An antibody Fv against a bacterial RNA-binding protein

The most distinctive residue of this site is a tyrosine on the target that touches both antibody chains, with a run of acidic residues just beyond it. The target is an RNA-binding protein from the Terrabacteria group, and the sequence may cover only one of its domains. The binder is an antibody Fv, a heavy-chain and a light-chain variable domain. Everything here, structures and outcomes alike, is computed; nothing has been measured in an assay.

Target sequence: MYLNNEPFQRVKAQTKKIELRLYDEKRQLLKENDFIEFTNRTTLEKITVQIIRLHRYTNFEELYKYFDKISIGYDESDTAHYQDMEQYYSMEEQEKYGVIGIEIELICERANT

Starting design: VH: QVQLVQSGAEMKKPGSSVKVSCKASGGTSDDYRNDWVRQAPGQGLEWMGGINSNTGFPKYAEKFQGRLTITADRATNTAYMELSSLRFEDTAIYYCARAESEDGEPGLFDYWGQGTLVTVSS VL: DIVMTQSPLSLPVTPGEPASISCRSNQSRPPYFGADPLNWYLQRPGQSPQVLIYFASLRYPGVPDRFSGSGSGTDFTLKISRVEAEDVGVYYCMQQYKKRFTFGPGTKVDIK

Here is the predicted structure of the unmutated complex.
Amino acid sequence: MYLNNEPFQRVKAQTKKIELRLYDEKRQLLKENDFIEFTNRTTLEKITVQIIRLHRYTNFEELYKYFDKISIGYDESDTAHYQDMEQYYSMEEQEKYGVIGIEIELICERANT
Amino acid sequence: QVQLVQSGAEMKKPGSSVKVSCKASGGTSDDYRNDWVRQAPGQGLEWMGGINSNTGFPKYAEKFQGRLTITADRATNTAYMELSSLRFEDTAIYYCARAESEDGEPGLFDYWGQGTLVTVSS
Amino acid sequence: DIVMTQSPLSLPVTPGEPASISCRSNQSRPPYFGADPLNWYLQRPGQSPQVLIYFASLRYPGVPDRFSGSGSGTDFTLKISRVEAEDVGVYYCMQQYKKRFTFGPGTKVDIK
Repeated sequence: MYLNNEPFQRVKAQTKKIELRLYDEKRQLLKENDFIEFTNRTTLEKITVQIIRLHRYTNFEELYKYFDKISIGYDESDTAHYQDMEQYYSMEEQEKYGVIGIEIELICERANT
Repeated sequence: QVQLVQSGAEMKKPGSSVKVSCKASGGTSDDYRNDWVRQAPGQGLEWMGGINSNTGFPKYAEKFQGRLTITADRATNTAYMELSSLRFEDTAIYYCARAESEDGEPGLFDYWGQGTLVTVSS
Repeated sequence: DIVMTQSPLSLPVTPGEPASISCRSNQSRPPYFGADPLNWYLQRPGQSPQVLIYFASLRYPGVPDRFSGSGSGTDFTLKISRVEAEDVGVYYCMQQYKKRFTFGPGTKVDIK
């Protein structure tokens, strides 16, 4: 999976703990304890995370009620709006598929393994 | 490598409709967009609309809302645009573009068709 | 309303010299994730457009390293370090907002 540089760095720093996606057919295949390799879209650096829990909601308006803005990938200076997710997923898409918060834990990378 | 081949040039009268096809060959992703961009003679590029092939949800530029329809057929790997109520100012080259995008990210038009000239004249 | 501008609109160049093209948007920086979804395309005479740069600064595979992009927010620049004859054409910036796209007016690069 690809991440833009800012959210990628926030996963590395372990401040972003919840990845936000449409619950489309690809995400419906995800299972707890699966591993995800994120690739930085800008640097091509890779990190591996483990799925801790899957949080399903009808739309991002509902999802935003349950997670603080830092955990879903904002920084302190941002004002979080659930409507920000309409850049990626329209309200019609959210209504059709639902949405998912993928709770992740960073796997510490070993240089020699 | 994705290759996009569009249907041939069209001569149309004002008030009629045109349907342009865009057939893709190759490609490694099931998650992509098919977008349409036109260029009037001597003018710049104008985005018309696009469709997410995975969800089937289209988006249209406001000026084309109501007379543009974009569809995709995953079985034949072909996208279509249909522009109705044609006017003289709709004379243009119509390009299809495809983004091999991942995970709902913003589109990057890395593949383009050869263009289809549509001429609207009486 | 998203408005994209480019400067200059016409850029005559001498082969071997640098070139610089500016792109501006009236839209604020995209929210959430901080990405700048600004792409650059080249349309050579008689050809379809082709991508050069995406996310403001990433060179598309196979694009020569004489092309570079920079900028953020509302101001972006495409640079050609040493113009070659094959670089003639019209350069467009393009911005995305809520799955809608807007092209700039284009900058025609031509050999003097």

Residues are numbered sequentially along each chain. The tyrosine is Y88. In the starting design, light-chain Y32 and K99 and heavy-chain P106 all meet it. Beyond it lie E92 and E93, near heavy-chain T55 and F57. On another side sit the target's basic residues R21, K26, R27 and R41, facing the heavy-chain acids D103, E102 and E105. Each round tries its edits on the best design so far.

Round 1 joins two edits, heavy-chain N52Y + light-chain R29T. N52, in CDR-H2, makes only slight contact with the target's E93, and R29, in CDR-L1, has no steady contact. Adding N52Y + R29T to the binder should make binding weaker, so the best design so far is unchanged. The model places neither new side chain with confidence. The contacts don't explain the loss, and the two edits can't be separated.

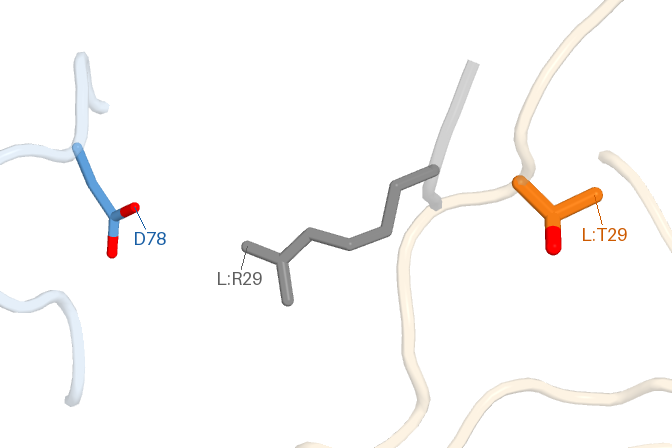
Light-chain R29T, laid onto the earlier design's pose, with the old side chain in gray, the new one in orange and the target's D78 in blue. The close-ups each come from a single predicted structure, whose polar contacts are dashed; only those that persist from model to model count as bonds in the text.

Round 2 tries light-chain F33L in CDR-L1, where F33 rests against the target's P7. For the F33L variant, the predicted binding affinity holds steady, and the edit is not kept. L33 still meets P7, adds contact with Y88, and its backbone hydrogen-bonds to N4. Leucine is also hydrophobic, which probably lets it stand in for the ring.

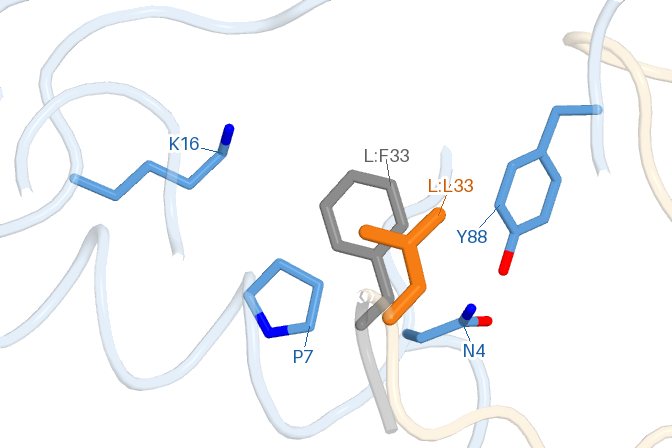
Light-chain F33L beside the target's N4, P7, K16 and Y88.

Round 3 takes up heavy-chain E102L in CDR-H3. E102 touches the target's Y2 and forms a salt bridge with K26. Once E102L is introduced, the binder is expected to be neither tighter nor weaker, and E102 stays. L102 gives up both contacts and lies against R41 instead, while light-chain F33 gains contact with Y74. The K26 salt bridge may therefore contribute little.

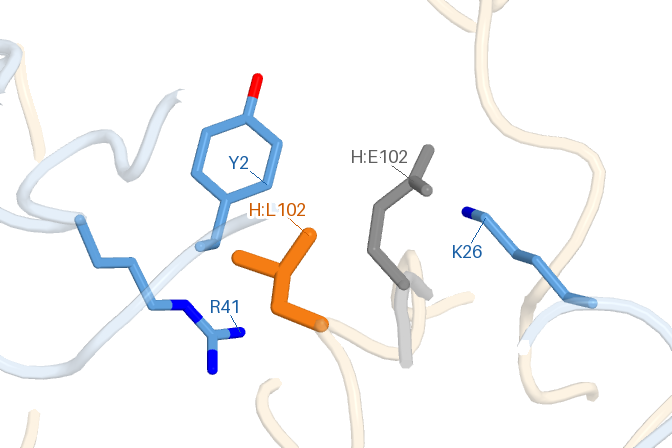
Heavy-chain E102L with the target's Y2, K26 and R41.

Round 4 turns to CDR-H2 with heavy-chain F57G. F57 lies against the target's E92, E93 and K96. Adding F57G to the binder should make binding weaker, so F57 remains. The model has no settled position for G57. Glycine has no side chain to cover these residues, which is the likely reason.

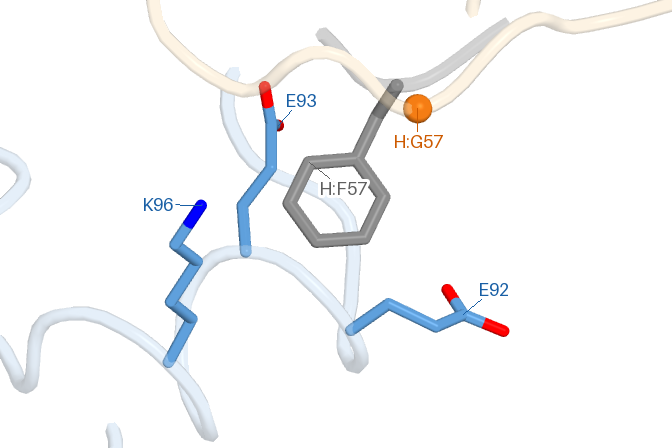
Heavy-chain F57G, laid onto the earlier design's pose, with the target's E92, E93 and K96.

Round 5 joins heavy-chain G104T + light-chain R29Q. G104, in CDR-H3, only brushes the target's Y88 and Y89, and R29 still has no steady contact. For the G104T + R29Q variant, the predicted affinity holds steady, and neither edit is kept. T104 now lies against Y88 and hydrogen-bonds to it through its backbone, and Q29 grazes Q87. Light-chain F33 loses P7, which may offset the gain.

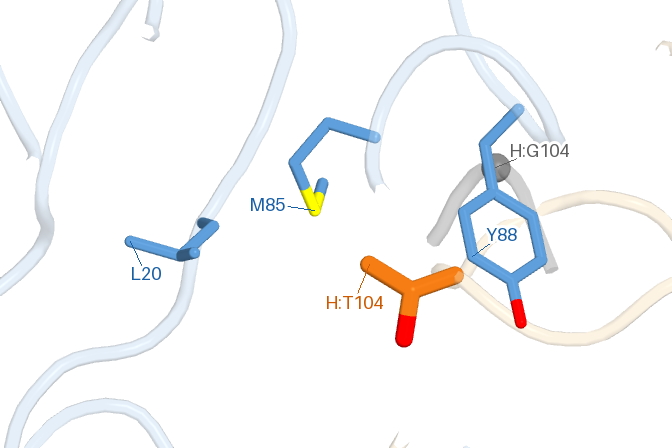
Heavy-chain G104T, with the old binder laid onto the new pose, beside the target's L20, M85 and Y88.

Round 6 tries light-chain P37Y in CDR-L1, where P37 has no steady contact with the target. Once P37Y is introduced, the binder is predicted to become a tighter one, and this variant is now the best design so far. Y37 hydrogen-bonds to N4 and lies against Q87. Nearby, light-chain R29 forms a salt bridge with E6 and P30 meets Q87, though heavy-chain D103 loses its packing against R21. A likely reason is that tyrosine brings both a ring and a polar hydroxyl to a place where proline did little.

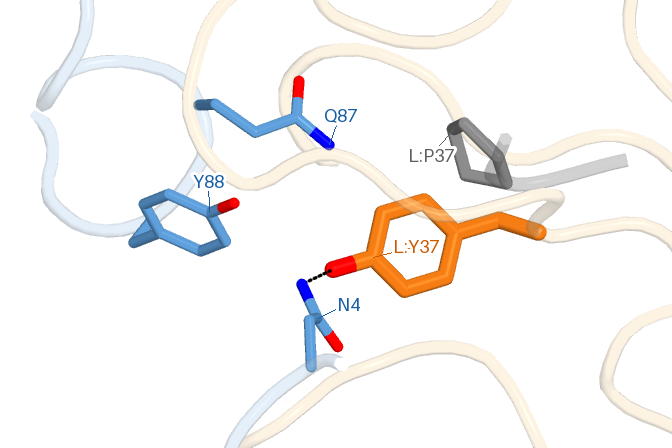
Light-chain P37Y with the target's N4, Q87 and Y88.

Round 7 joins heavy-chain T55D + light-chain F33V. T55, in CDR-H2, hydrogen-bonds to the target's E93 and also touches Y97. F33 now lies against P7, I72 and G73, and its backbone hydrogen-bonds to N4 and Y88. Adding T55D + F33V to the binder should make binding no different, so both old residues stay. D55 puts a negative charge close to E93, which looks unfavorable, while V33 keeps both backbone bonds and moves to Q87 and Y88. Other CDR-L1 contacts shift too, so the separate effects stay hidden.

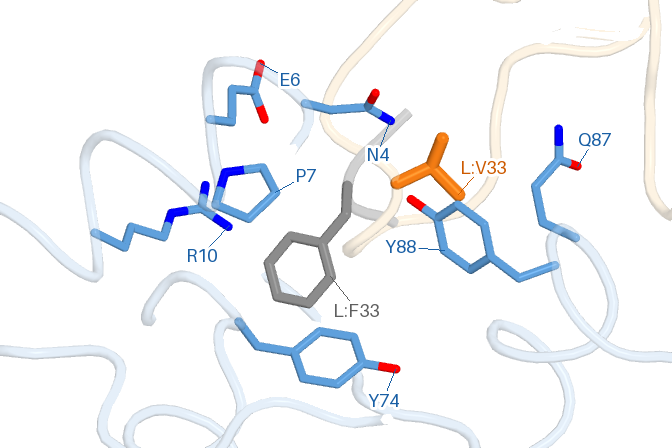
Light-chain F33V with the target's N4, E6, P7, R10, Y74, Q87 and Y88.

Round 8 tries heavy-chain D103L in CDR-H3, where D103 forms salt bridges with the target's R21 and R27. For the D103L variant, the predicted binding affinity declines, and D103 is retained. L103 has no reliable modelled position. Leucine carries no charge to pair with two arginines, which probably accounts for the loss.

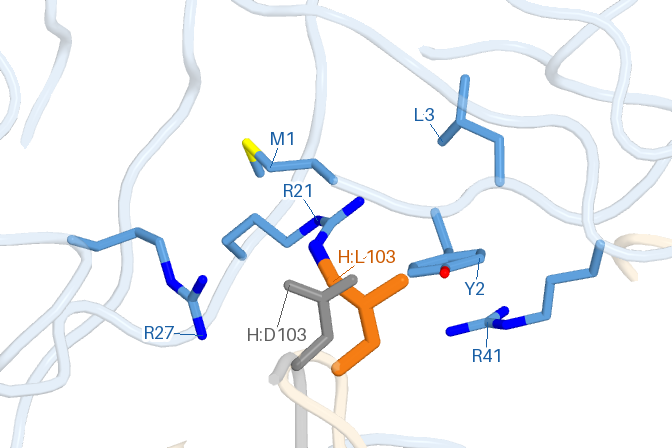
Heavy-chain D103L with the target's M1, Y2, L3, R21, R27 and R41.

Round 9 joins heavy-chain F57H + light-chain R29H. F57 covers E92, E93 and K96, and R29 holds its salt bridge with E6. Once F57H + R29H is introduced, the binder is predicted to become a far weaker one, and both edits are dropped. Neither histidine is placed with confidence. Losing the hydrophobic ring at 57 may matter, as F57G suggests, but this round can't divide the blame.

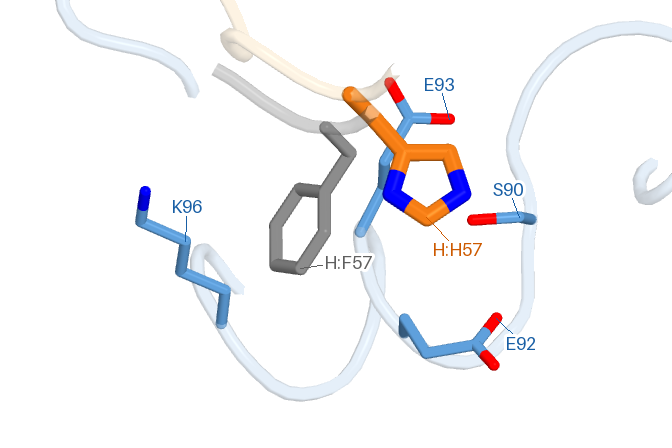
Heavy-chain F57H with the target's S90, E92, E93 and K96.

Round 10 joins light-chain Y32T + F55H. Y32, in CDR-L1, touches Y74, D84 and M85 and hydrogen-bonds to the backbones of I72 and, through its own backbone, to Y88. F55, in CDR-L2, lies against R41. Adding Y32T + F55H to the binder should make binding no different, so neither is kept. T32 keeps D84 and gains Q87, while H55 only grazes N4. The R29 salt bridge and the Y37 hydrogen bond disappear, yet heavy-chain D103 and P106 regain contact with R21 and Y88, which may compensate.

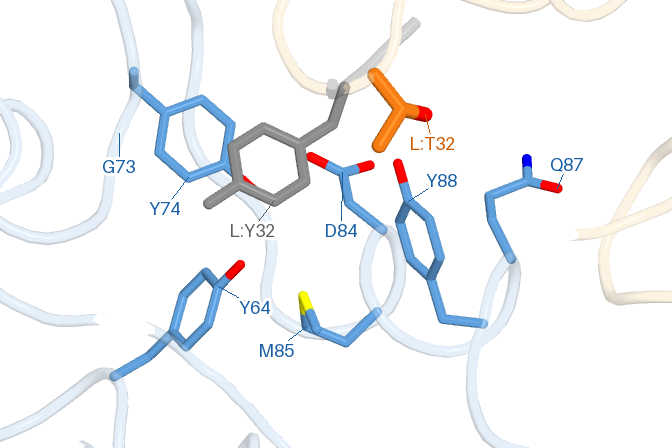
Light-chain Y32T with the target's Y64, G73, Y74, D84, M85, Q87 and Y88.

Round 11 returns to light-chain F33, with its contacts to P7, I72 and G73, and tries F33Y. For the F33Y variant, the predicted affinity holds steady, and F33 stays. Y33 keeps the backbone bonds to N4 and Y88, and its side chain adds hydrogen bonds to K16 and the backbone of I72. The salt bridge from R29 to E6 is lost, which may cancel the benefit.

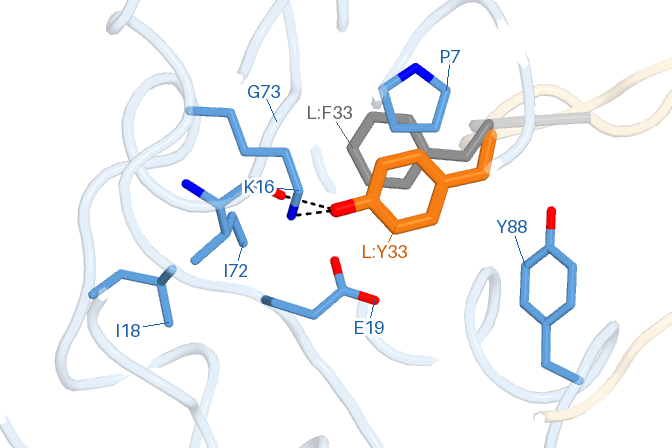
Light-chain F33Y with the target's P7, K16, I18, E19, I72, G73 and Y88.

Round 12 tries heavy-chain D31E in CDR-H1, where D31 forms a salt bridge with the target's K26. Once D31E is introduced, the binder is expected to be neither tighter nor weaker, and D31 stays. E31 reaches both K26 and R27 but also sits close to D24, so repulsion there may offset the extra pairing.

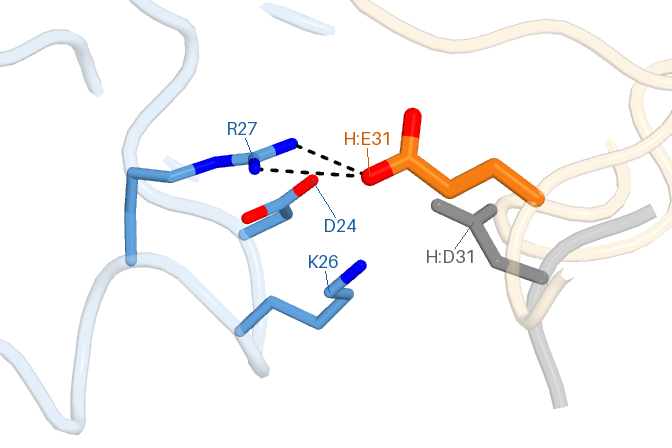
Heavy-chain D31E with the target's D24, K26 and R27.

Round 13 joins heavy-chain E105N + light-chain F33N. E105, in CDR-H3, forms a salt bridge with R41, and F33 has the contacts described above. Adding E105N + F33N to the binder should make binding tighter, and both edits carry forward in the new best design so far. N105 leaves R41 for Y88. N33 keeps its backbone bonds to N4 and Y88 and its contact with P7, while light-chain Y32 gains I72 and G73. The better fit of Y32 may help, but the credit can't be assigned to either edit.

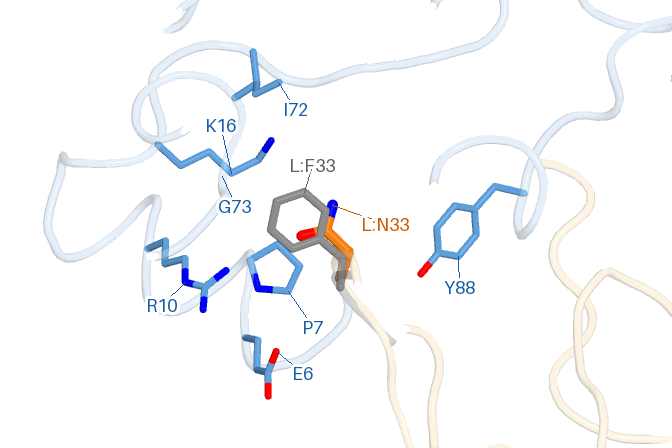
Light-chain F33N with the target's E6, P7, R10, K16, I72, G73 and Y88.

Round 14 tries heavy-chain F57V, again where F57 covers E92, E93 and K96. For the F57V variant, the predicted binding affinity improves, and the edit is kept. V57 still meets E92 and E93 but no longer K96. Valine retains a hydrophobic side chain, unlike glycine, though the contacts don't show why it should surpass phenylalanine.

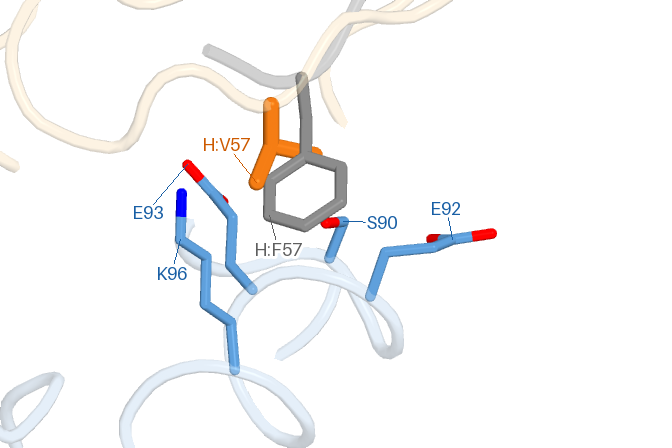
Heavy-chain F57V with the target's S90, E92, E93 and K96.

The best design overall is this one, carrying light-chain P37Y and F33N with heavy-chain E105N and F57V. It is predicted to bind far better than the start, and its modelled interface is moderately confident.

Final design: VH: QVQLVQSGAEMKKPGSSVKVSCKASGGTSDDYRNDWVRQAPGQGLEWMGGINSNTGVPKYAEKFQGRLTITADRATNTAYMELSSLRFEDTAIYYCARAESEDGNPGLFDYWGQGTLVTVSS VL: DIVMTQSPLSLPVTPGEPASISCRSNQSRPPYNGADYLNWYLQRPGQSPQVLIYFASLRYPGVPDRFSGSGSGTDFTLKISRVEAEDVGVYYCMQQYKKRFTFGPGTKVDIK

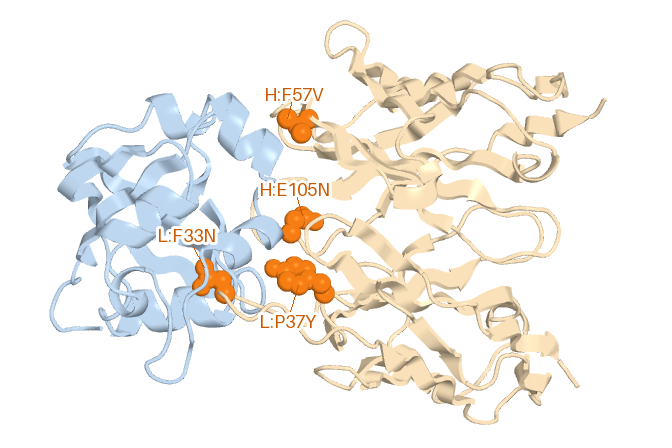
The whole final complex, with the target in pale blue, the binder in pale orange and the side chains that differ from the start as orange spheres.

What does this target want from a binder? The predictions favor an acid at heavy-chain 103, facing R21 and R27; the uncharged leucine there costs affinity. At heavy-chain 57 they favor a compact hydrophobic side chain beside E92 and E93. Glycine is worse, and histidine is best avoided, though it was tried only alongside a second edit. At light-chain 37, tyrosine is favored for its contact with N4.

Light-chain 33 is tolerant: leucine and tyrosine alone change nothing, and its backbone bonds to N4 and Y88 survive every later substitution. Asparagine appears there in a better design, but only together with E105N, which also suggests that the salt bridge to R41 is dispensable. Light-chain Y32 has the broadest contacts in the final model, including Y88, yet a threonine there, paired with F55H, made no predicted difference, so its importance remains open. Near E93, the modelled contacts favor T55 and light-chain K99, which can hydrogen-bond or pair with the acid, over another negative charge.